# Shaping an antibody interface on a bacterial response regulator

The target is a response regulator transcription factor from Pseudomonadota, possibly just one domain of it. Our site spans several helices and adjoining loops, and our binder is an antibody Fv.

Target sequence: MQGDTGPAETGAHEEAPSLLSPREKEVLALITKGFTTVEVARMLDLSHFTVRTFVRRIYSKLEVTSKAEAIYEARTLGLLNS

Starting antibody: VH: EVQLQQSGPELVQPGASVKISCKTSGYDFTDYRVHWVKQSHGKSLEWIGGIEVLNGEISYKQSFKDKATLTVDKSSSTAYMELNSLTSEDSAVYYCATNKHKYWGQGTLVTVSA VL: DILLTQSPAILSVSPGERVSFSCRASQSVGIFLHWFQQRINGSPRLLIEYASNSASGIPSRFSGSGSGTDFTLTINSVESEDIADYYCQQSFNIPTTFGSGTKLEIK

Co-folded model of the target and the binder:
């Protein structure tokens, strides 16, 4: 899956998967690659409004206020696949 | 095991309306937009419109704006498309699709009798 | 509306041959170009998304390339099960549009 890795030991720890929904992880992955929310909406077949809603939910769940903070926190929590 | 199960074929007279259902399973219905696509016999695919299930936003191709009406029933995970004022030019197979057109229904044949 | 022009309309090849399908957009769609296979009496099946990314479960003989306005789907070694119509689709702008299709025949 290109949201998670193969036999890696990251094997979906309950806390990591339960922190962000699968859809929230997709949004976060695209934002961390530098896509704008308009571009993310296009890529995920969502309205721009809905993408902004997901971004607000993600930031709230990660307890951050910026993209840079979100990227750092997501890496610390093992939510990003590189 | 995402599945989109469409209602069966329709044979109708000109001027009538039909309502096609698309029952979904195997994923969170509110996660993705549901698209509707027309395919006349032997022809390419034509996008009719889409409905974002989470917020109810609907977009239509301009040529279908007065022909099609898209709705959803979240409690049954079912999307609907109603086609009105049918003519022989509306005879086609109609598909529902979701997740950026990754998953498709089996198609519903609509035949408008001459 | 963004017009997608597919060429040729029909490709006729022998098993094992390499075949390429062309899709040209009337304006840039970036990487928002996708390829579908439709066998007779079947629903469309996603092959390639975002110009070059294979969908899950798609045989490795299928690949895609291009960006902007010119896109190519390639089957490295055609098999008899590949007999189908092939469509490109852009998701850059609403309304999303499909190409006219290319029919693949096996000699």
């Amino acid at each position: 899956m290109q949201g998670d890795t193969g036999p890696a030991e990251t094997g979906a720890h309950e806390e990591a998967p339960s922190l962000l929904s699968p859809r929230e992880k997709e949004v976060l992955a695209l934002i961390t690659k530098g896509f704008t929310t308009v571009e993310v909406a296009r890529m995920l077949d969502l309205s721009h409004f809905t993408v902004r809603t997901f971004v607000r939910r993600i930031y709230s769940k990660l307890e951050v206020t910026s993209k840079a903070e979100a990227i750092y926190e997501a890496r610390t929590l093992g939510l990003l696949n590189s | 095991e995402v599945q989109l199960q469409q209602s069966g074929p329709e044979l109708v007279q000109p001027g009538a309306s039909v309502k096609i259902s698309c029952k979904t399973s195997g994923y969170d219905f509110t996660d993705y937009r549901v698209h509707w696509v027309k395919q006349s016999h032997g022809k390419s695919l034509e996008w009719i419109g889409g409905i974002e299930v989470l917020n109810g936003e609907i977009s239509y191709k301009q040529s279908f704006k007065d022909k099609a009406t898209l709705t959803v029933d979240k409690s049954s995970s079912t999307a609907y498309m109603e086609l009105n004022s049918l003519t022989s030019e509306d005879s086609a197979v109609y598909y529902c699709a979701t997740n950026k057109h990754k998953y498709w229904g089996q198609g519903t044949l609509v035949t408008v009798s001459a | 509306d963004i017009l997608l022009t597919q060429s040729p309309a029909i490709l006729s090849v022998s098993p094992g041959e390499r075949v390429s399908f062309s899709c040209r957009a009337s304006q840039s769609v970036g990487i928002f170009l996708h390829w579908f296979q439709q066998r007779i009496n079947g629903s469309p099946r996603l092959l390639i998304e975002y110009a070059s990314n294979s969908a899950s479960g798609i045989p490795s003989r299928f690949s895609g390339s291009g960006s902007g306005t010119d896109f190519t789907l390639t089957i490295n070694s055609v098999e008899s099960e590949d007999i189908a119509d092939y469509y490109c689709q852009q998701s850059f702008n609403i309304p999303t549009t499909f190409g006219s299709g290319t029919k693949l025949e096996i000699k």

All structures here are computed, and every effect on binding is a judgment drawn from modelling the interface, not a measurement. Antibody residues are marked HC (heavy chain) or LC (light chain) and numbered sequentially along each chain; unmarked residues are the target's. Each variant is compared with the parent sequence, the best design so far.

## The loop around D45 and its flanks

We begin with HC E52D and N55D, plus LC S91Q and T96R. HC E52 packs against target L46 and hydrogen-bonds to S47 and T50, while HC N55 bonds to T50. LC S91 only grazes R42, and LC T96 has no stable contact.

Predicted affinity rises, and this becomes the parent sequence. HC D52 keeps the hydrogen bonds, HC D55 bonds to S47 and meets F49, and LC Q91 reaches the R42 backbone. LC R96 joins HC R33 in forming a salt bridge to D45. That charge pairing plausibly helps, though the four substitutions share the credit.

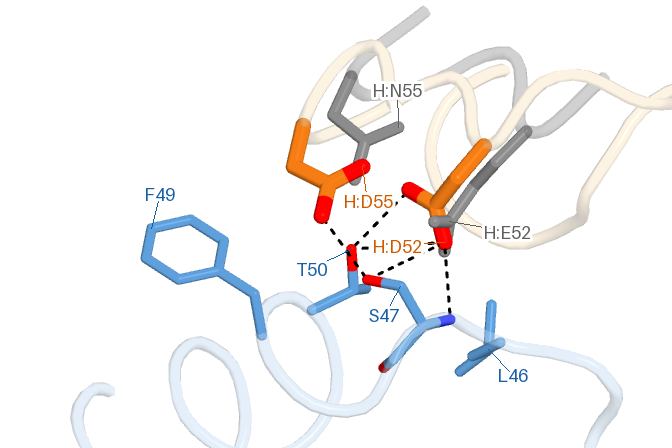
HC E52D and N55D beside target L46, S47, F49 and T50, with old side chains gray, new ones orange and target residues blue. Here and below, any dashes link polar atoms that lie close in one sampled model; the text counts only contacts that most of the models share.

Next come LC F32I and F92L. LC F32 lies against R42 and M43, while LC F92 rests on R42 and bonds to it through its own backbone. The pair is predicted to weaken binding sharply, and no reliable complex emerges. Smaller aliphatic groups may cover this patch poorly, but we cannot say which ring is missed.

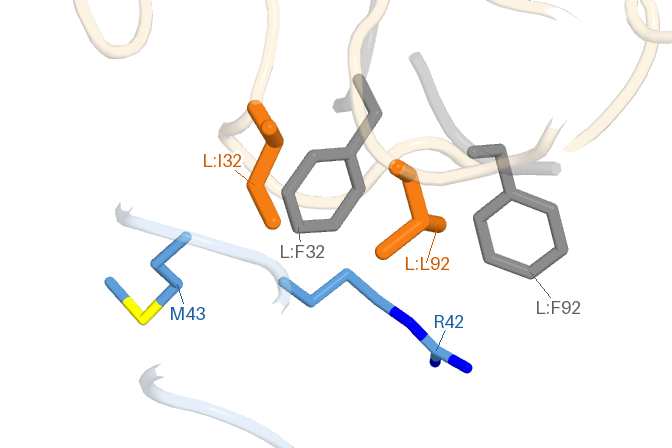
LC F32I and F92L near target R42 and M43.

Now take HC R33Y with LC R96G, replacing both arginines that form salt bridges with D45. Predicted affinity falls steeply, and the antibody has no dependable placement. Neither tyrosine nor glycine is charged, so the likely problem is a carboxylate left without a positive partner.

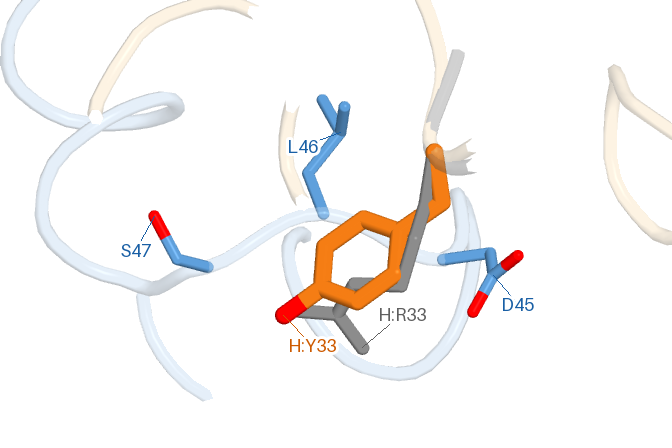
HC R33Y with target D45, L46 and S47.

LC Q91W and F92Q alter neighbors that both hydrogen-bond to R42, with the phenylalanine also packing there. Predicted binding is essentially unchanged, so the parent sequence stays. LC W91 packs against D45, and LC Q92 bonds to R42. The new contacts may offset the old, and a ring at LC 92 is apparently dispensable in this setting.

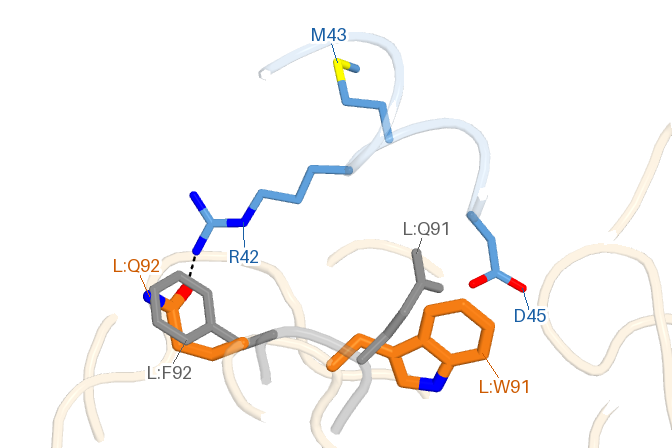
LC Q91W and F92Q beside target R42, M43 and D45.

The next variant combines HC N99D, at a residue that just brushes R23, with the reversions LC Q91S and R96T, at residues that engage the R42 backbone and D45. It is predicted to weaken binding. HC D99 still hardly reaches R23, and both light-chain bonds disappear. HC K100 gains a salt bridge to E26 but also nears the positive R23. The lost bonds probably matter, although the added aspartate could contribute.

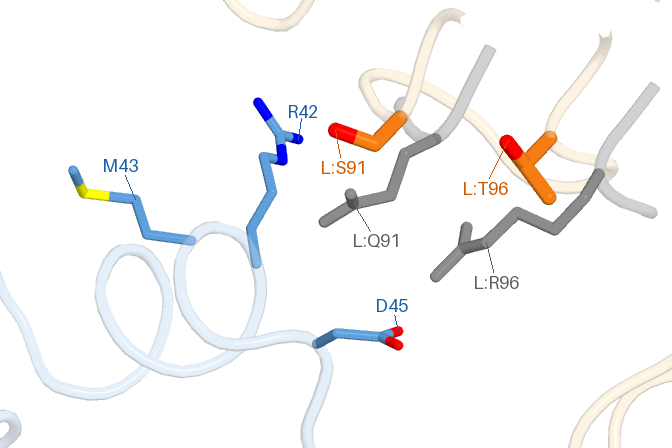
LC Q91S and R96T near target R42, M43 and D45.

## The R23 side and the neighboring surfaces

Consider HC D31L and D55W. HC D31 packs on R23 and bonds to it through its backbone; HC D55 bonds to S47 and touches F49. Here predicted affinity drops a long way, with no trustworthy arrangement of the complex. Leucine removes a negative charge beside an arginine, and tryptophan brings bulk where a small polar group fits. Either could be responsible.

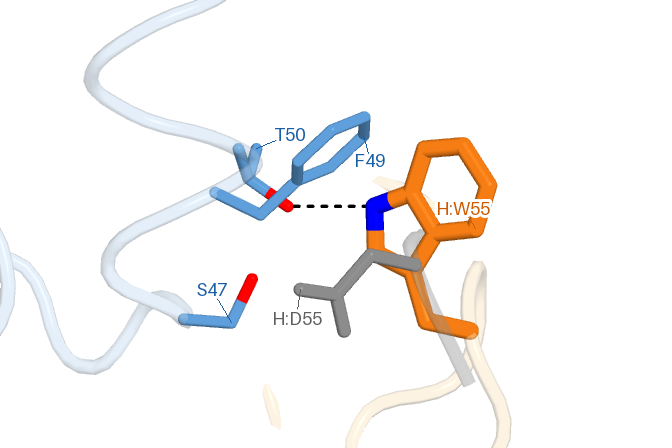
HC D55W beside target S47, F49 and T50.

We turn to HC K100R and LC F92W. The lysine has no persistent contact in the parent sequence, and the phenylalanine packs on R42 and makes a backbone hydrogen bond to it. This variant is predicted to strengthen binding, and we carry both substitutions forward.

HC R100 packs against L44 and D45 and forms a salt bridge with E26, despite lying near R23. LC W92 preserves the R42 contacts with a larger ring. Broader coverage at either position could explain the gain.

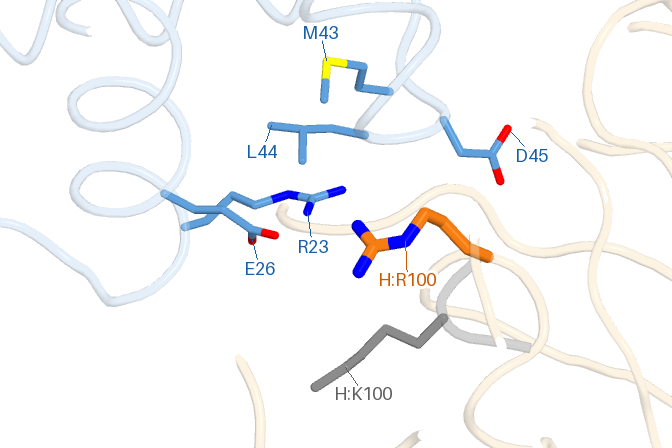
HC K100R among target R23, E26, M43, L44 and D45.

HC R33H and LC Y50N replace an arginine that packs and pairs with D45 and a tyrosine that bonds to the M43 backbone. Predicted binding is much weaker, and the model cannot settle on a pose. Both replacements are shorter, and histidine is mostly neutral, so both interactions may be out of reach.

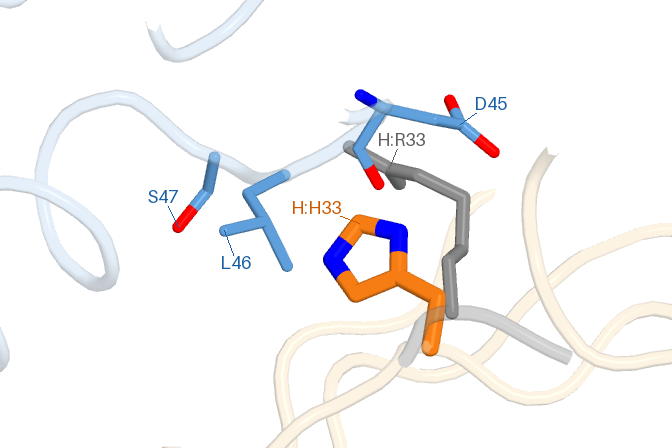
HC R33H near target D45, L46 and S47.

Another variant brings together HC R33N, HC E57L and LC W92D. The original residues, respectively, pair with D45, skim S47 and lie against R42. Predicted affinity falls heavily, leaving no credible complex. Aspartate might seem a natural partner for R42, but it gives up the ring's packing, while asparagine removes a charge from beside D45. Suspicion again falls on HC 33, without proof.

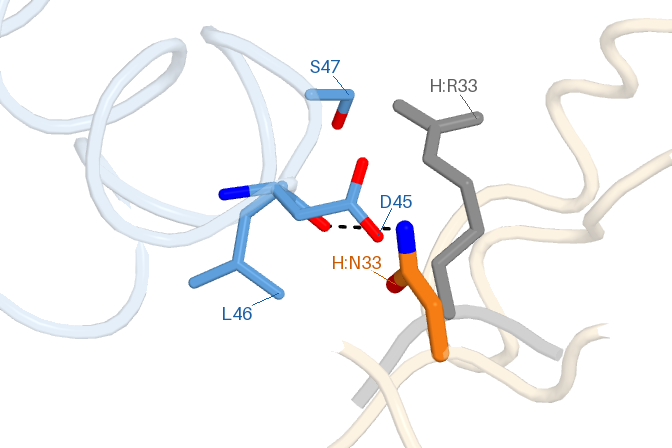
HC R33N with target D45, L46 and S47.

What about HC D31N and D52N? The first aspartate sits against R23, and the second hydrogen-bonds to T50 and to the side chain and backbone of S47. These substitutions are predicted to weaken binding greatly, and the placement becomes uncertain. Asparagine keeps the size but loses the charge and swaps an acceptor oxygen for a donor group. That suggests a carboxylate matters at one or both positions.

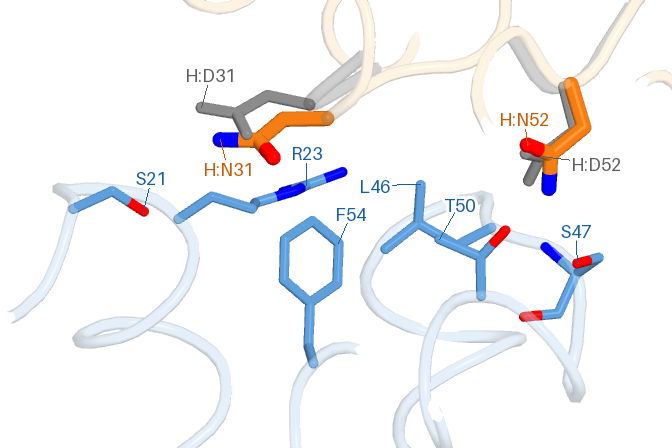
HC D52N and D31N, overlaid on the parent's pose, with target S21, R23, L46, S47, T50 and F54.

## The rim of the heavy-chain footprint

HC D28E changes a residue with no lasting target contact, and HC E57V changes one that scarcely meets S47. Predicted affinity rises, giving us a new parent sequence.

HC E28 makes no steady contact either, but HC V57 packs against F49, and HC R33 and D52 settle against L46. Meanwhile, HC D55 loses its bond to S47, and HC R100 loses its E26 salt bridge and L44 packing. A nonpolar neighbor for the F49 ring is a reasonable explanation, though valine is not tested alone.

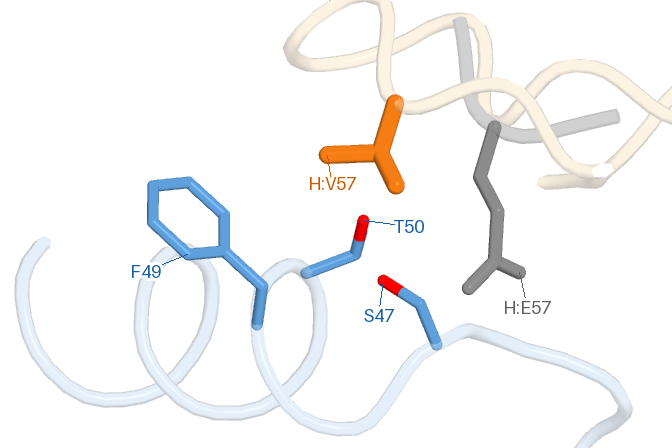
HC E57V near target S47, F49 and T50.

Now we make HC Y27V, T30D and Y32I. HC Y27 has no regular contact, HC T30 lightly touches F54, and HC Y32 packs on R23. The combination is predicted to strengthen binding and becomes the parent sequence.

Neither HC V27 nor I32 holds a target contact, and HC D30 only grazes F54 and R57. Elsewhere, HC N99 gains hydrogen bonds to the backbone of L44 and D45, while HC R100 stops packing on D45. The substituted residues' own contacts do not explain the result; the loops may be seated differently.

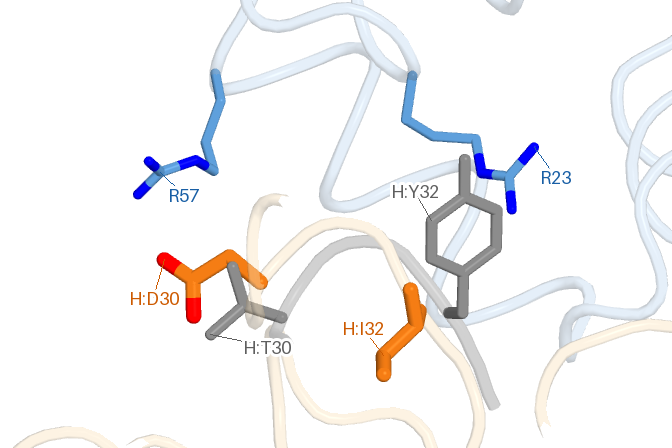
HC T30D and Y32I with target R23 and R57.

## The central loop from D45 to S47

Take HC E28D, R33Y and R100A together with LC Q91N. HC E28 brushes S21, while HC R33 pairs with D45 and packs on L46. HC R100, near R23, bonds to D45 through its own backbone, and LC Q91 bonds to the R42 backbone and touches D45.

Predicted affinity falls dramatically, and no convincing pose remains. LC R96 is still present, so it seems unable to make up for these losses, which include the HC R33 salt bridge.

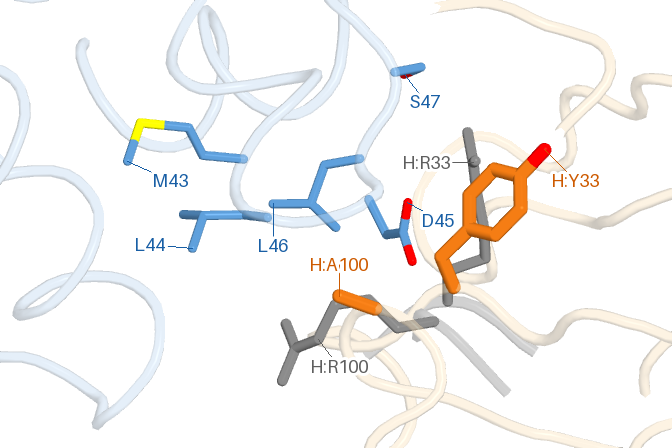
HC R100A and R33Y beside target M43, L44, D45, L46 and S47.

HC D52E and R100K restore starting residues at the positions that bond to S47 and T50 and to D45, respectively. Predicted binding holds about level, and we keep the parent sequence. HC E52 retains the hydrogen bonds and packs along L46, S47 and T50; HC K100 retains the backbone bond without crowding R23. Preserving charge and bonding seems to matter more here than exact shape.

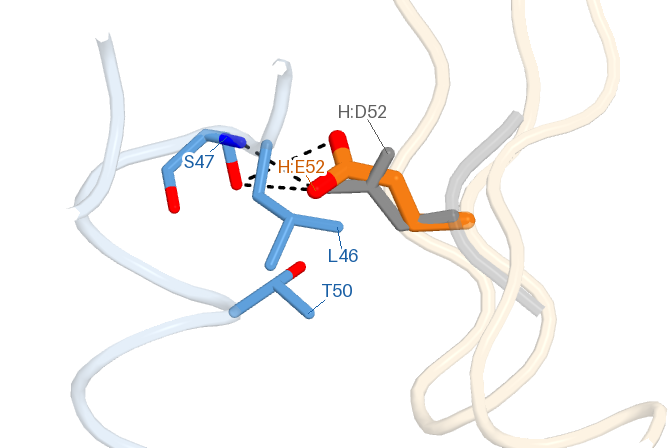
HC D52E near target L46, S47 and T50.

Then there are HC D30A, D31G, R33M and D52R. HC D30 skims F54 and R57, HC D31 now bonds to both S21 and R23, HC R33 pairs with D45, and HC D52 bonds to S47 and T50. The set is predicted to weaken binding severely, with no well-defined complex. Three charges vanish and one reverses, probably disrupting several polar contacts at once.

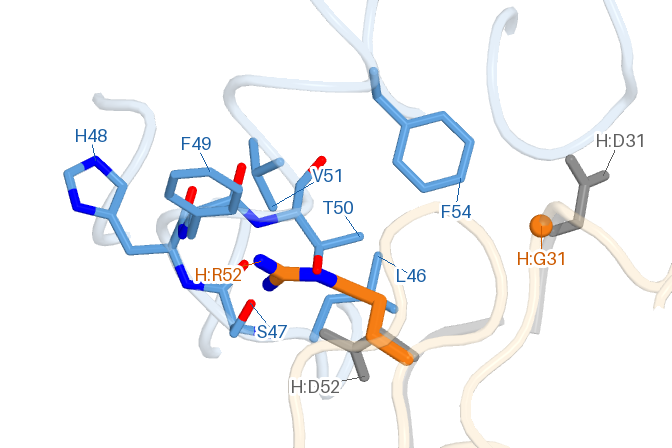
HC D52R and D31G, overlaid on the parent's pose, with target L46, S47, H48, F49, T50, V51 and F54.

## The whole interface

The best design carries HC Y27V, D28E, T30D, Y32I, E52D, N55D, E57V and K100R, with LC S91Q, F92W and T96R. Its modelled interface is confident, and it is predicted to bind far more strongly than the starting antibody.

Final antibody: VH: EVQLQQSGPELVQPGASVKISCKTSGVEFDDIRVHWVKQSHGKSLEWIGGIDVLDGVISYKQSFKDKATLTVDKSSSTAYMELNSLTSEDSAVYYCATNRHKYWGQGTLVTVSA VL: DILLTQSPAILSVSPGERVSFSCRASQSVGIFLHWFQQRINGSPRLLIEYASNSASGIPSRFSGSGSGTDFTLTINSVESEDIADYYCQQQWNIPRTFGSGTKLEIK

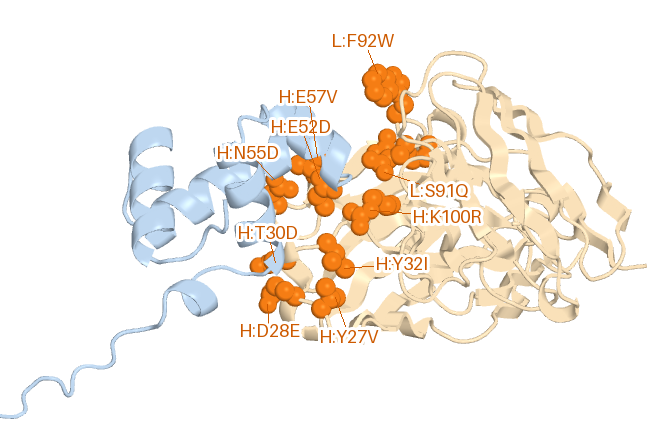
The final complex, with the target pale blue, the antibody pale orange and side chains that differ from the start as orange spheres.

So what does this target want? The predictions favor surrounding D45 with arginines at HC 33 and LC 96, supported by a hydrogen bond from HC H35. They favor aspartate at HC 31 for S21 and R23, and either acidic residue at HC 52 for S47 and T50. Along the F49 helix, the favored design places HC L54 against T50, T53, F54 and R57, HC V57 against F49, and HC D55 within bonding distance of both threonines.

Around R42 and M43, it keeps aromatics at LC 32, 50 and 92, although LC Q92 is tolerated alongside LC W91. HC N99, LC Y50 and LC Q91 supply hydrogen bonds to the exposed target backbone, and HC 100 accepts arginine or lysine.

The predictions argue against replacing HC R33, removing the acids at HC 31 and 52, or trading both LC 32 and 92 for aliphatic residues. Since substitutions always come in groups, these are patterns across variants, and no single position's contribution is isolated.